# Substitutions in an antibody Fv directed at an XRE family transcriptional regulator

The target was a transcriptional regulator of the XRE family, a group of helix-turn-helix DNA-binding proteins. The site approached by the antibody Fv comprised one face of a helix, the loop after it and the beginning of the next helix.

Target sequence, possibly a single domain of the protein: MISNLIKNDIERNPRMKRTYQDQDEALEFAMAVVKLRDELGWSQRKLADALGKPQSTIARIENGDSKPNLDTMEAIARVTNKQLKIAYI

Starting design: VH: EVQLVQSGAEVKKPGSSVKVSCKASGGTSSDYSVSWVRQAPGQGLEWMGGIHSVLGIINYAQKFQGRVTITADESTSTAYMELSSLRSEDTAVYYCARKELTENGESTISWGQGTLVTVSS VL: NFMLTQPHSVSESPGKTVTISCTRSSGSIGDFNVYWYQQRPGSAPTTVIYRSTERASGVPDRFSGSIDSSSNSASLTISGLKTEDEADYYCQSTDDSTLAKVFGGGTKLTVL

The predicted pose of the binder on its target:
Amino acid sequence: MISNLIKNDIERNPRMKRTYQDQDEALEFAMAVVKLRDELGWSQRKLADALGKPQSTIARIENGDSKPNLDTMEAIARVTNKQLKIAYI
Amino acid sequence: EVQLVQSGAEVKKPGSSVKVSCKASGGTSSDYSVSWVRQAPGQGLEWMGGIHSVLGIINYAQKFQGRVTITADESTSTAYMELSSLRSEDTAVYYCARKELTENGESTISWGQGTLVTVSS
Amino acid sequence: NFMLTQPHSVSESPGKTVTISCTRSSGSIGDFNVYWYQQRPGSAPTTVIYRSTERASGVPDRFSGSIDSSSNSASLTISGLKTEDEADYYCQSTDDSTLAKVFGGGTKLTVL
Repeated sequence: MISNLIKNDIERNPRMKRTYQDQDEALEFAMAVVKLRDELGWSQRKLADALGKPQSTIARIENGDSKPNLDTMEAIARVTNKQLKIAYI
Repeated sequence: EVQLVQSGAEVKKPGSSVKVSCKASGGTSSDYSVSWVRQAPGQGLEWMGGIHSVLGIINYAQKFQGRVTITADESTSTAYMELSSLRSEDTAVYYCARKELTENGESTISWGQGTLVTVSS
Repeated sequence: NFMLTQPHSVSESPGKTVTISCTRSSGSIGDFNVYWYQQRPGSAPTTVIYRSTERASGVPDRFSGSIDSSSNSASLTISGLKTEDEADYYCQSTDDSTLAKVFGGGTKLTVL
């Protein structure tokens, strides 16, 4: 995950490590949500409506601009009739 | 970007089977879906079924359930559609259509050149 | 199961604007992504619009897709019409219950 540029930034300012990790996790969640919504053929609006959230919230998650919390990911699984699987590796 | 090349035209007798291949090149994602769509002479597009790669999820149109088998070989980037118990009304051009999935959303859907299958007695 | 209904044909003069409708018979048109495909005679389809409003790569900005909830329809609009736009156009969406993809019957666009 860490490129040479990211590694160098972390070495100069260790607080940047958390920032880069948050962005990488946001992209992983973005891909998971995009794949799920594509399987269902759902619009972003339909997923947002099912969650009781604005469509912009789904758009930011799918673009990797916002990392959803666990409650949001669990809600997504519930409204799409899926199971959320989490593992430490 | 993604180019799809399908196997060549086939002439078949009623009651036989046909297997059409769809080889992708230029794809950059391991997550993709392939749909099979046919078009009878002078008619519109008709979805037959599709497969999602990594998940291996297959969905068939009810009309073709029991006659169609869709598979994919990821080592060769090739999807297959086999249609059995052929009838004259199965005469059509068969297309594959592929969509790649990324963090930035789906790619544009790419279409193969089509494969003419003629079923004649 | 549901149907997508398109006009059989539409025609318009070069330089003008045409709109091709795609009406969903059941379920909300806005709940599922709509795709638009162009098929010139003798050729494979190509994608024009995906996710209801997004132009595919290389598609001119004179092509646009929209959704109208009140009529439960999607529309493909082509402005500045050119003779090379003469083709068949298909909409496609998804069945909620089966996840099957459903095509509209297609619209033949003639540019006079």

All structures and binding effects described here were computed, and none was measured. Antibody residues carry H: for the heavy chain or L: for the light chain, and target residues have no prefix. Numbering is sequential along each chain.

In the starting design, the heavy chain lay along the helix, where H:Asp31 and H:Lys99 formed salt bridges with Lys35 and Asp38, respectively. The first light-chain binding loop, CDR-L1, made hydrogen bonds along the target loop of Gly41, Trp42 and Ser43. Each mutant was built from and compared with the working design, meaning the best design up to that point.

## H:p.Leu101Tyr/L:p.Phe32Met

The H:p.Leu101Tyr/L:p.Phe32Met mutant was a better predicted binder than the start and became the working design. In CDR-H3, H:Tyr101 kept the leucine's packing against Lys35 and Asp38 and added a hydrogen bond to Asp38, which a leucine side chain cannot provide. In CDR-L1, the phenylalanine had rested on Trp42, whereas the more flexible methionine also reached Gly41 and Lys46.

Elsewhere, L:Tyr35 gained a hydrogen bond to Asp38, and L:Asp96 gained a hydrogen bond to Trp42 and a salt bridge with Lys46. H:Asp31 lost contact with Met31, as did H:Glu103 with Leu27 and Met31. The new polar contacts may have outweighed these losses, but neither substitution could be credited alone.

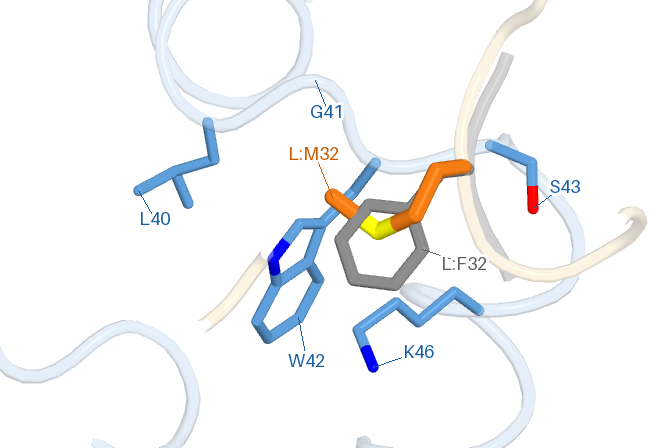
L:p.Phe32Met is shown beside Gly41, Trp42 and Lys46, with the old side chain in gray, the new one in orange and target residues in blue. Dashes in these pictures mark polar contacts in a single prediction; only those that persist from model to model count as bonds in the text.

## H:p.Asp31Tyr/L:p.Tyr35Val

H:p.Asp31Tyr/L:p.Tyr35Val scored far below the working design and was discarded. H:Asp31 in CDR-H1 had packed against Lys35 and paired with its charge, while L:Tyr35 in CDR-L1 had hydrogen-bonded to Asp38. The mutant could not be placed reliably on the target, so its contacts were unknown. Tyrosine lacks the aspartate's charge and valine lacks the tyrosine's hydroxyl, and either loss might have been responsible.

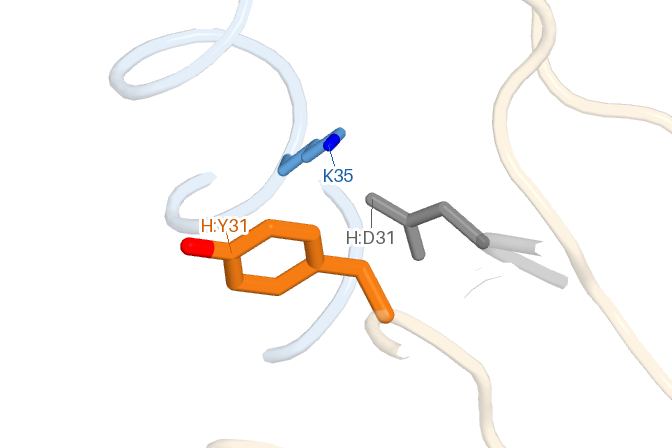
H:p.Asp31Tyr is shown with Lys35 of the target.

## L:p.Thr94Asn

With L:p.Thr94Asn, the Fv was a poorer predicted binder, and threonine was retained. This CDR-L3 residue had only grazed Leu40 and Gly41. Asparagine settled more closely against Gly41, but nearby L:Asp96 lost its hydrogen bond to Trp42. The extra packing apparently did not compensate for disturbing that neighbor.

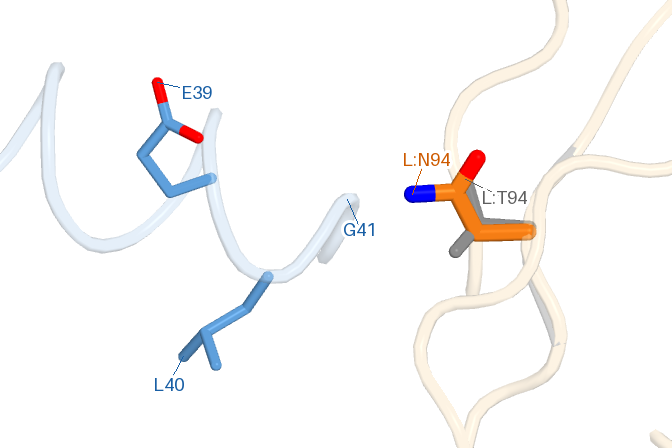
L:p.Thr94Asn is shown near Glu39, Leu40 and Gly41.

## L:p.Asn33Leu

L:p.Asn33Leu scored about level with the working design and was not carried forward. In CDR-L1, L:Asn33 had formed a backbone-to-backbone hydrogen bond with Gly41 and had also bonded to the Trp42 backbone. Leucine preserved the Gly41 link and exchanged the Trp42 bond for packing along Gly41, Trp42 and Ser43. Nonpolar contact seemed roughly to offset the lost polar interaction.

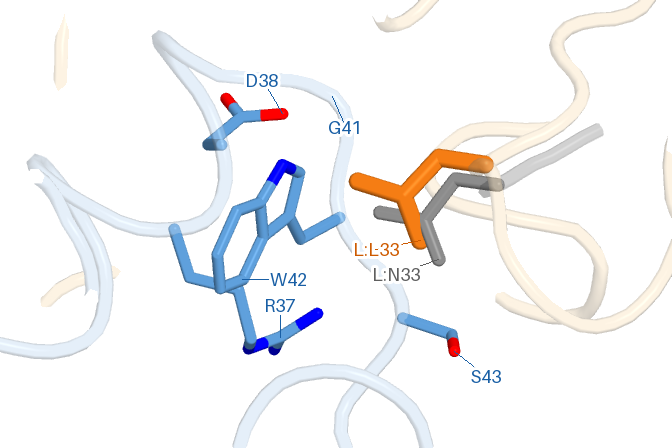
L:p.Asn33Leu is shown alongside Gly41, Trp42 and Ser43.

## L:p.Asn33Tyr

The L:p.Asn33Tyr substitution produced a far poorer predicted binder and was dropped. No dependable model of the complex emerged, leaving the fate of the asparagine's bonds to Gly41 and Trp42 unclear. Since leucine had been tolerated, loss of the amide was an unlikely sole cause. More plausibly, the aromatic ring was too large for a place where the two backbones met.

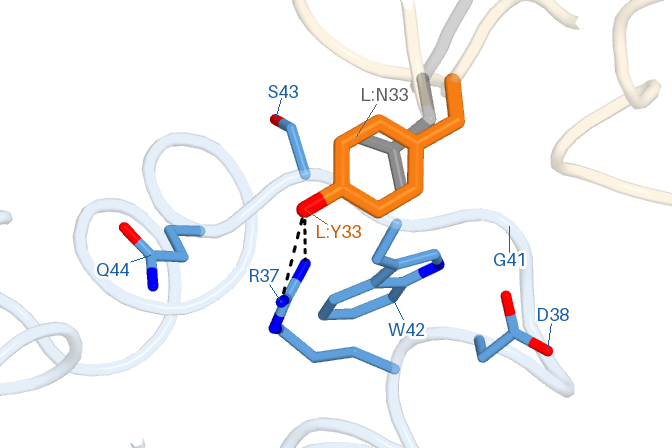
L:p.Asn33Tyr is shown with Arg37, Asp38 and the stretch from Gly41 to Gln44.

## L:p.Asn33Asp

L:p.Asn33Asp scored above the working design and replaced it. Aspartate kept the backbone link to Gly41 and, in place of the bond to Trp42, formed a salt bridge with Arg37. H:Tyr101 also gained packing against Met31, and L:Thr94 against Gly41. Aspartate is nearly the same size as asparagine, so the benefit probably came from its charge. An acid suited this spot, where Arg37 had lain close to the similarly positive L:Arg51 from the start.

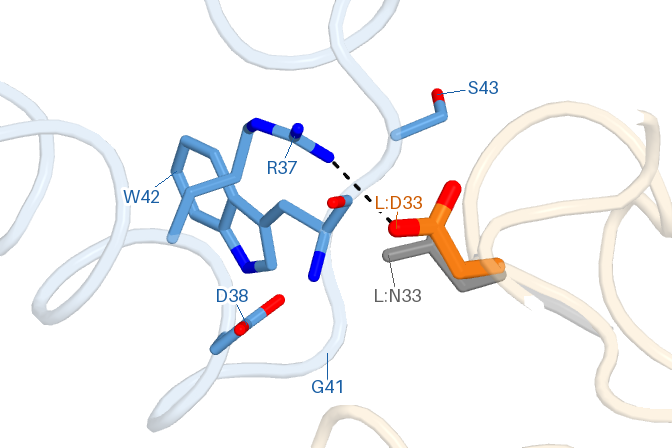
L:p.Asn33Asp is shown near Arg37, Asp38, Gly41 and Trp42.

## H:p.Tyr101Arg/H:p.Ser107Gly

Combining H:p.Tyr101Arg/H:p.Ser107Gly in CDR-H3 gave a much poorer predicted binder, and the working design stood. H:Tyr101 had lain across Met31, Val34, Lys35 and Asp38 and hydrogen-bonded to Asp38, which H:Ser107 only brushed. The mutant's position on the target was uncertain. Replacing the ring with a positive charge near Lys35 was a plausible cause, although glycine may also have loosened the loop.

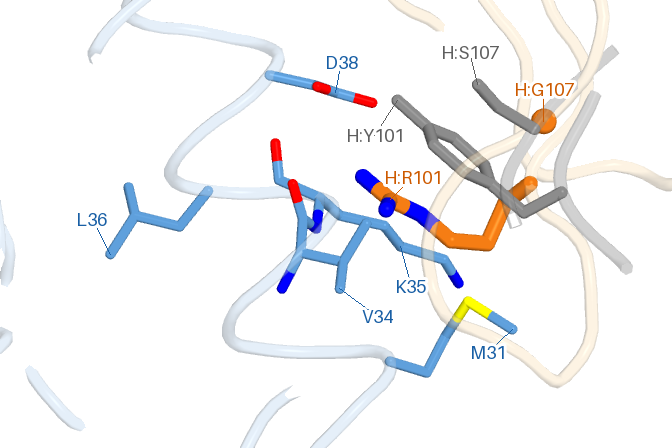
H:p.Tyr101Arg/H:p.Ser107Gly is shown laid onto the earlier design's pose, beside Met31, Val34, Lys35 and Asp38.

## L:p.Asp31Gly

The L:p.Asp31Gly mutant scored below the working design and was set aside. In the working design, this CDR-L1 aspartate had hydrogen-bonded to Ser43 through its backbone and leaned against Lys46. Glycine maintained the backbone bonds but lost the Lys46 contact. The side chain therefore appeared to matter, whether through packing, its charge near a basic patch or restraint of the loop.

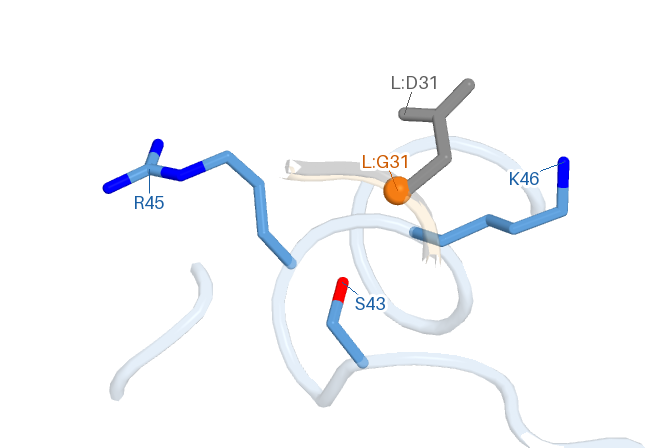
L:p.Asp31Gly is shown with Ser43, Arg45 and Lys46.

## L:p.Asp33Met/L:p.Asp96Tyr

L:p.Asp33Met/L:p.Asp96Tyr was a far poorer predicted binder, and neither substitution was kept. L:Asp33 had paired with Arg37, while L:Asp96 in CDR-L3 had paired with Lys46 and hydrogen-bonded to Trp42. The mutant yielded no trustworthy binding arrangement, but neither neutral replacement could have formed a salt bridge. The earlier tolerance of L:Leu33 suggested that L:p.Asp96Tyr contributed to the drop, though it was not tested alone.

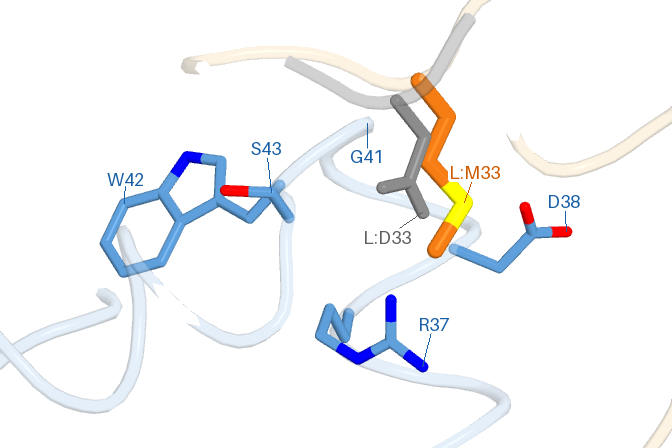
L:p.Asp33Met is shown among Arg37, Asp38, Gly41, Trp42 and Ser43.

## H:p.Tyr101Gly/L:p.Asp96Leu

The mutant carrying H:p.Tyr101Gly/L:p.Asp96Leu scored far below the working design and was rejected. Glycine removed the ring that had covered the helix from Met31 to Asp38, and leucine removed the carboxylate that had engaged Trp42 and Lys46. The modelled complex was too uncertain for new contacts to be read. Both parts of the interface were presumably weakened, in unknown proportions.

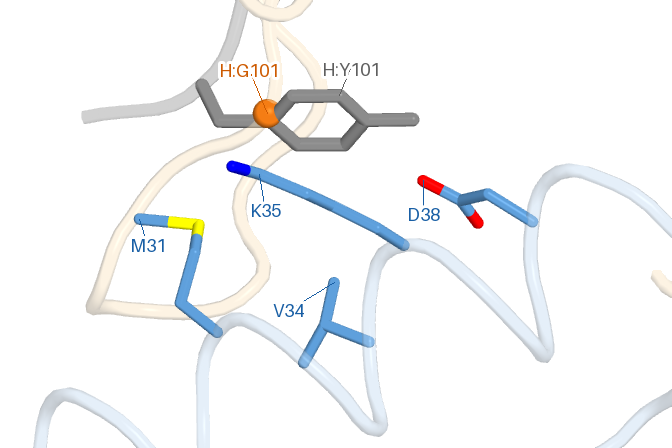
H:p.Tyr101Gly is shown superimposed on the earlier design's pose, with Met31, Val34, Lys35 and Asp38.

## L:p.Ser28Ala/L:p.Leu99Tyr

L:p.Ser28Ala/L:p.Leu99Tyr was a comparable predicted binder, so the working design stayed unchanged. Neither L:Ser28 nor L:Ala28 in CDR-L1 made lasting contact with the target. In CDR-L3, L:Tyr99 rested against Leu40 as the leucine had. That contact seemed to accept either an aliphatic or an aromatic partner, with no evident benefit from the larger one.

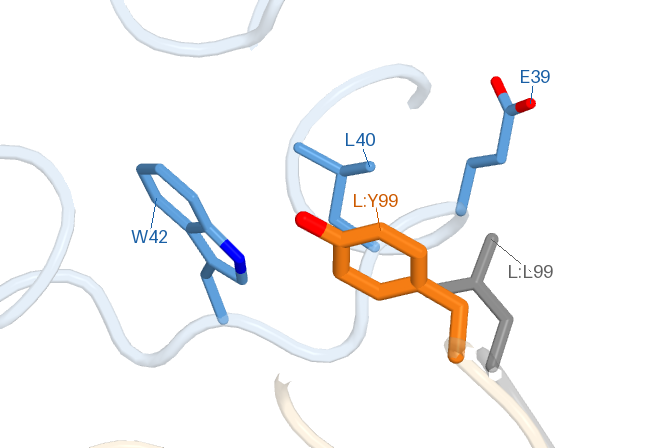
L:p.Leu99Tyr is shown next to Glu39, Leu40 and Trp42.

## H:p.Gly105Leu

H:p.Gly105Leu made the Fv a better predicted binder and entered the working design. The CDR-H3 glycine had made only marginal contact with Met31 and Val34. Leucine extended to Leu27, Ala30 and Met31, and also to Asn63 on another helix. The gain most likely came from covering a largely hydrophobic surface that glycine, having no side chain, had left open.

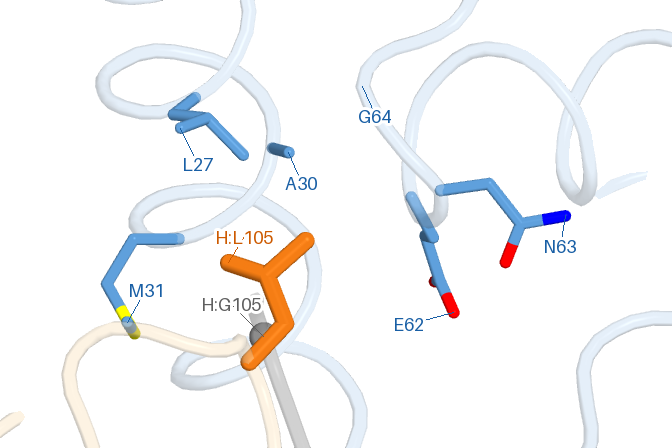
H:p.Gly105Leu is shown with Leu27, Ala30, Met31 and Asn63.

## H:p.Val54Glu/H:p.Leu105Tyr

H:p.Val54Glu/H:p.Leu105Tyr scored below the working design and was not adopted. In CDR-H2, H:Val54 had packed against Lys35 and Glu39 and hydrogen-bonded to Glu39 through its backbone. Glutamate held no persistent contact, perhaps because Glu39 repelled it. H:Tyr105 still covered Leu27, Ala30 and Met31 but no longer met Asn63. The loss of contact was more complete in CDR-H2, although the two effects were not separated.

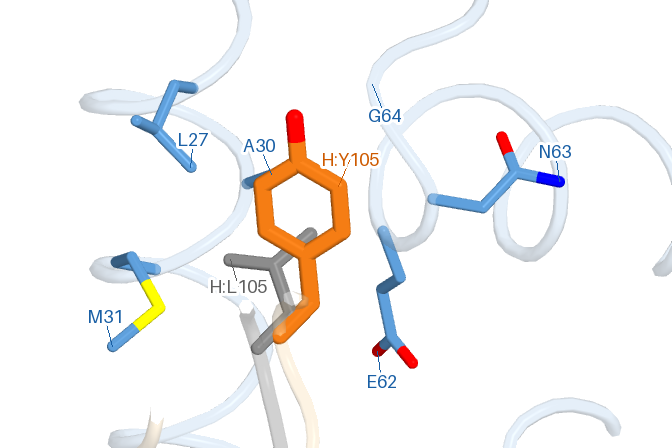
H:p.Leu105Tyr is shown near Leu27, Ala30, Met31 and Asn63.

## H:p.Ser29Phe/H:p.His52Ser

The H:p.Ser29Phe/H:p.His52Ser mutant scored above the working design, and both substitutions were carried forward. In CDR-H1, neither H:Ser29 nor H:Phe29 engaged the target consistently. In CDR-H2, H:His52 had scarcely reached Glu39, whereas serine hydrogen-bonded to it. H:Ser33 and H:Tyr101 also gained hydrogen bonds to Glu39, and the tyrosine packed against it, while H:Lys99 lost its packing against Asp38.

The smaller serine may have made room for hydroxyl groups to gather around the carboxylate. The contacts thus pointed to H:p.His52Ser, but an indirect contribution from the phenylalanine could not be excluded.

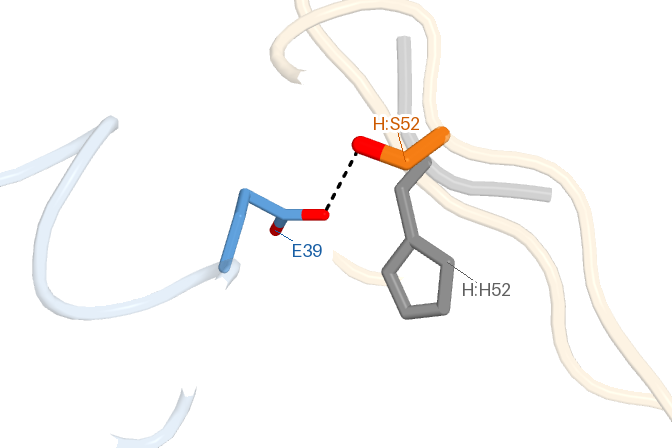
H:p.His52Ser is shown with Glu39 of the target.

## H:p.Ser52Lys/L:p.Arg51Lys

With H:p.Ser52Lys/L:p.Arg51Lys, the Fv was a far poorer predicted binder, and the working design was retained. H:Lys52 lay against Glu39 without the serine's hydrogen bond and, despite its opposite charge, formed no salt bridge. H:Ser33 also lost its bond to Glu39, and H:Val54 its packing against Lys35 and Glu39. In CDR-L2, L:Lys51 lacked the arginine's salt bridge with Asp38 yet still placed a positive charge near Arg37.

Packing by H:Lys99 against Asp38 and by H:Tyr101 against Met31 and Val34 was gained but did not compensate. Lysine was possibly too long at the heavy-chain position and a poor substitute for the branched guanidinium group at the light-chain one. Either could have dominated.

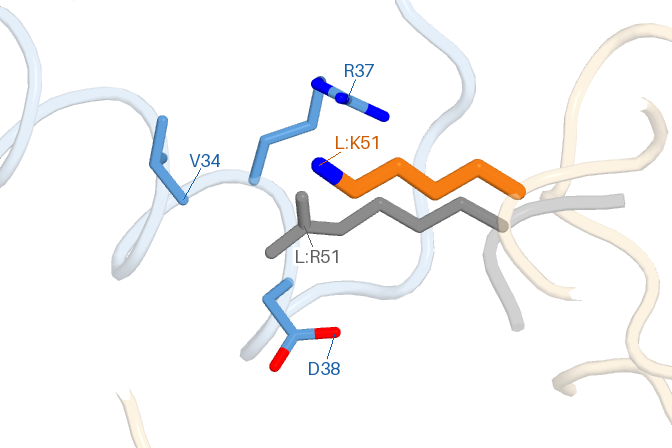
L:p.Arg51Lys is shown beside Val34, Arg37 and Asp38.

## The final design

The best design overall was H:p.Ser29Phe/H:p.His52Ser/H:p.Leu101Tyr/H:p.Gly105Leu/L:p.Phe32Met/L:p.Asn33Asp. It was a far better predicted binder than the start, and its interface was modelled with confidence.

Final design: VH: EVQLVQSGAEVKKPGSSVKVSCKASGGTFSDYSVSWVRQAPGQGLEWMGGISSVLGIINYAQKFQGRVTITADESTSTAYMELSSLRSEDTAVYYCARKEYTENLESTISWGQGTLVTVSS VL: NFMLTQPHSVSESPGKTVTISCTRSSGSIGDMDVYWYQQRPGSAPTTVIYRSTERASGVPDRFSGSIDSSSNSASLTISGLKTEDEADYYCQSTDDSTLAKVFGGGTKLTVL

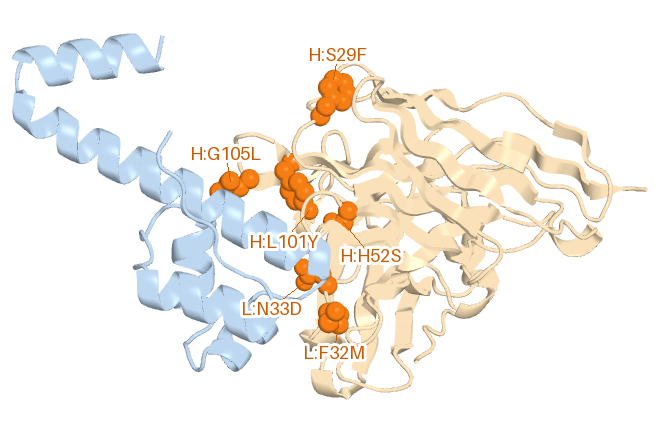
The whole final complex is shown with the target in pale blue, the Fv in pale orange and the side chains that differ from the start as orange spheres.

## What the predictions favored against this target

Along the helix, the predictions favored hydrophobic cover at one end and polar partners at the other. H:Leu105 covered Leu27, Ala30 and Met31, while H:Tyr101 supplied a ring for packing and a hydroxyl near Asp38 and Glu39. Asp38 was also held by H:Lys99, L:Arg51 and L:Tyr35, and Lys35 by H:Asp31. Glu39 was best served by the small hydroxyl side chains of H:Ser33 and H:Ser52, flanked by nonpolar H:Val54 and H:Leu55.

Around the target loop, they favored close backbone pairing of CDR-L1 with Gly41 and Ser43, with L:Met32 against Trp42 and an aspartate rather than glycine at L:31. Acids at L:33 and L:96 matched Arg37 and Lys46, and either leucine or tyrosine at L:99 suited Leu40.

Single substitutions argued against tyrosine at L:33 and asparagine at L:94. Paired substitutions argued, less specifically, against giving up H:Tyr101, L:Tyr35 or the salt-bridging residues, and against putting an acid at H:54 or a long side chain at H:52 beside Glu39. Overall, the predictions favored adding bulk over open hydrophobic surface and keeping side chains compact and chemically complementary where the fit was already close.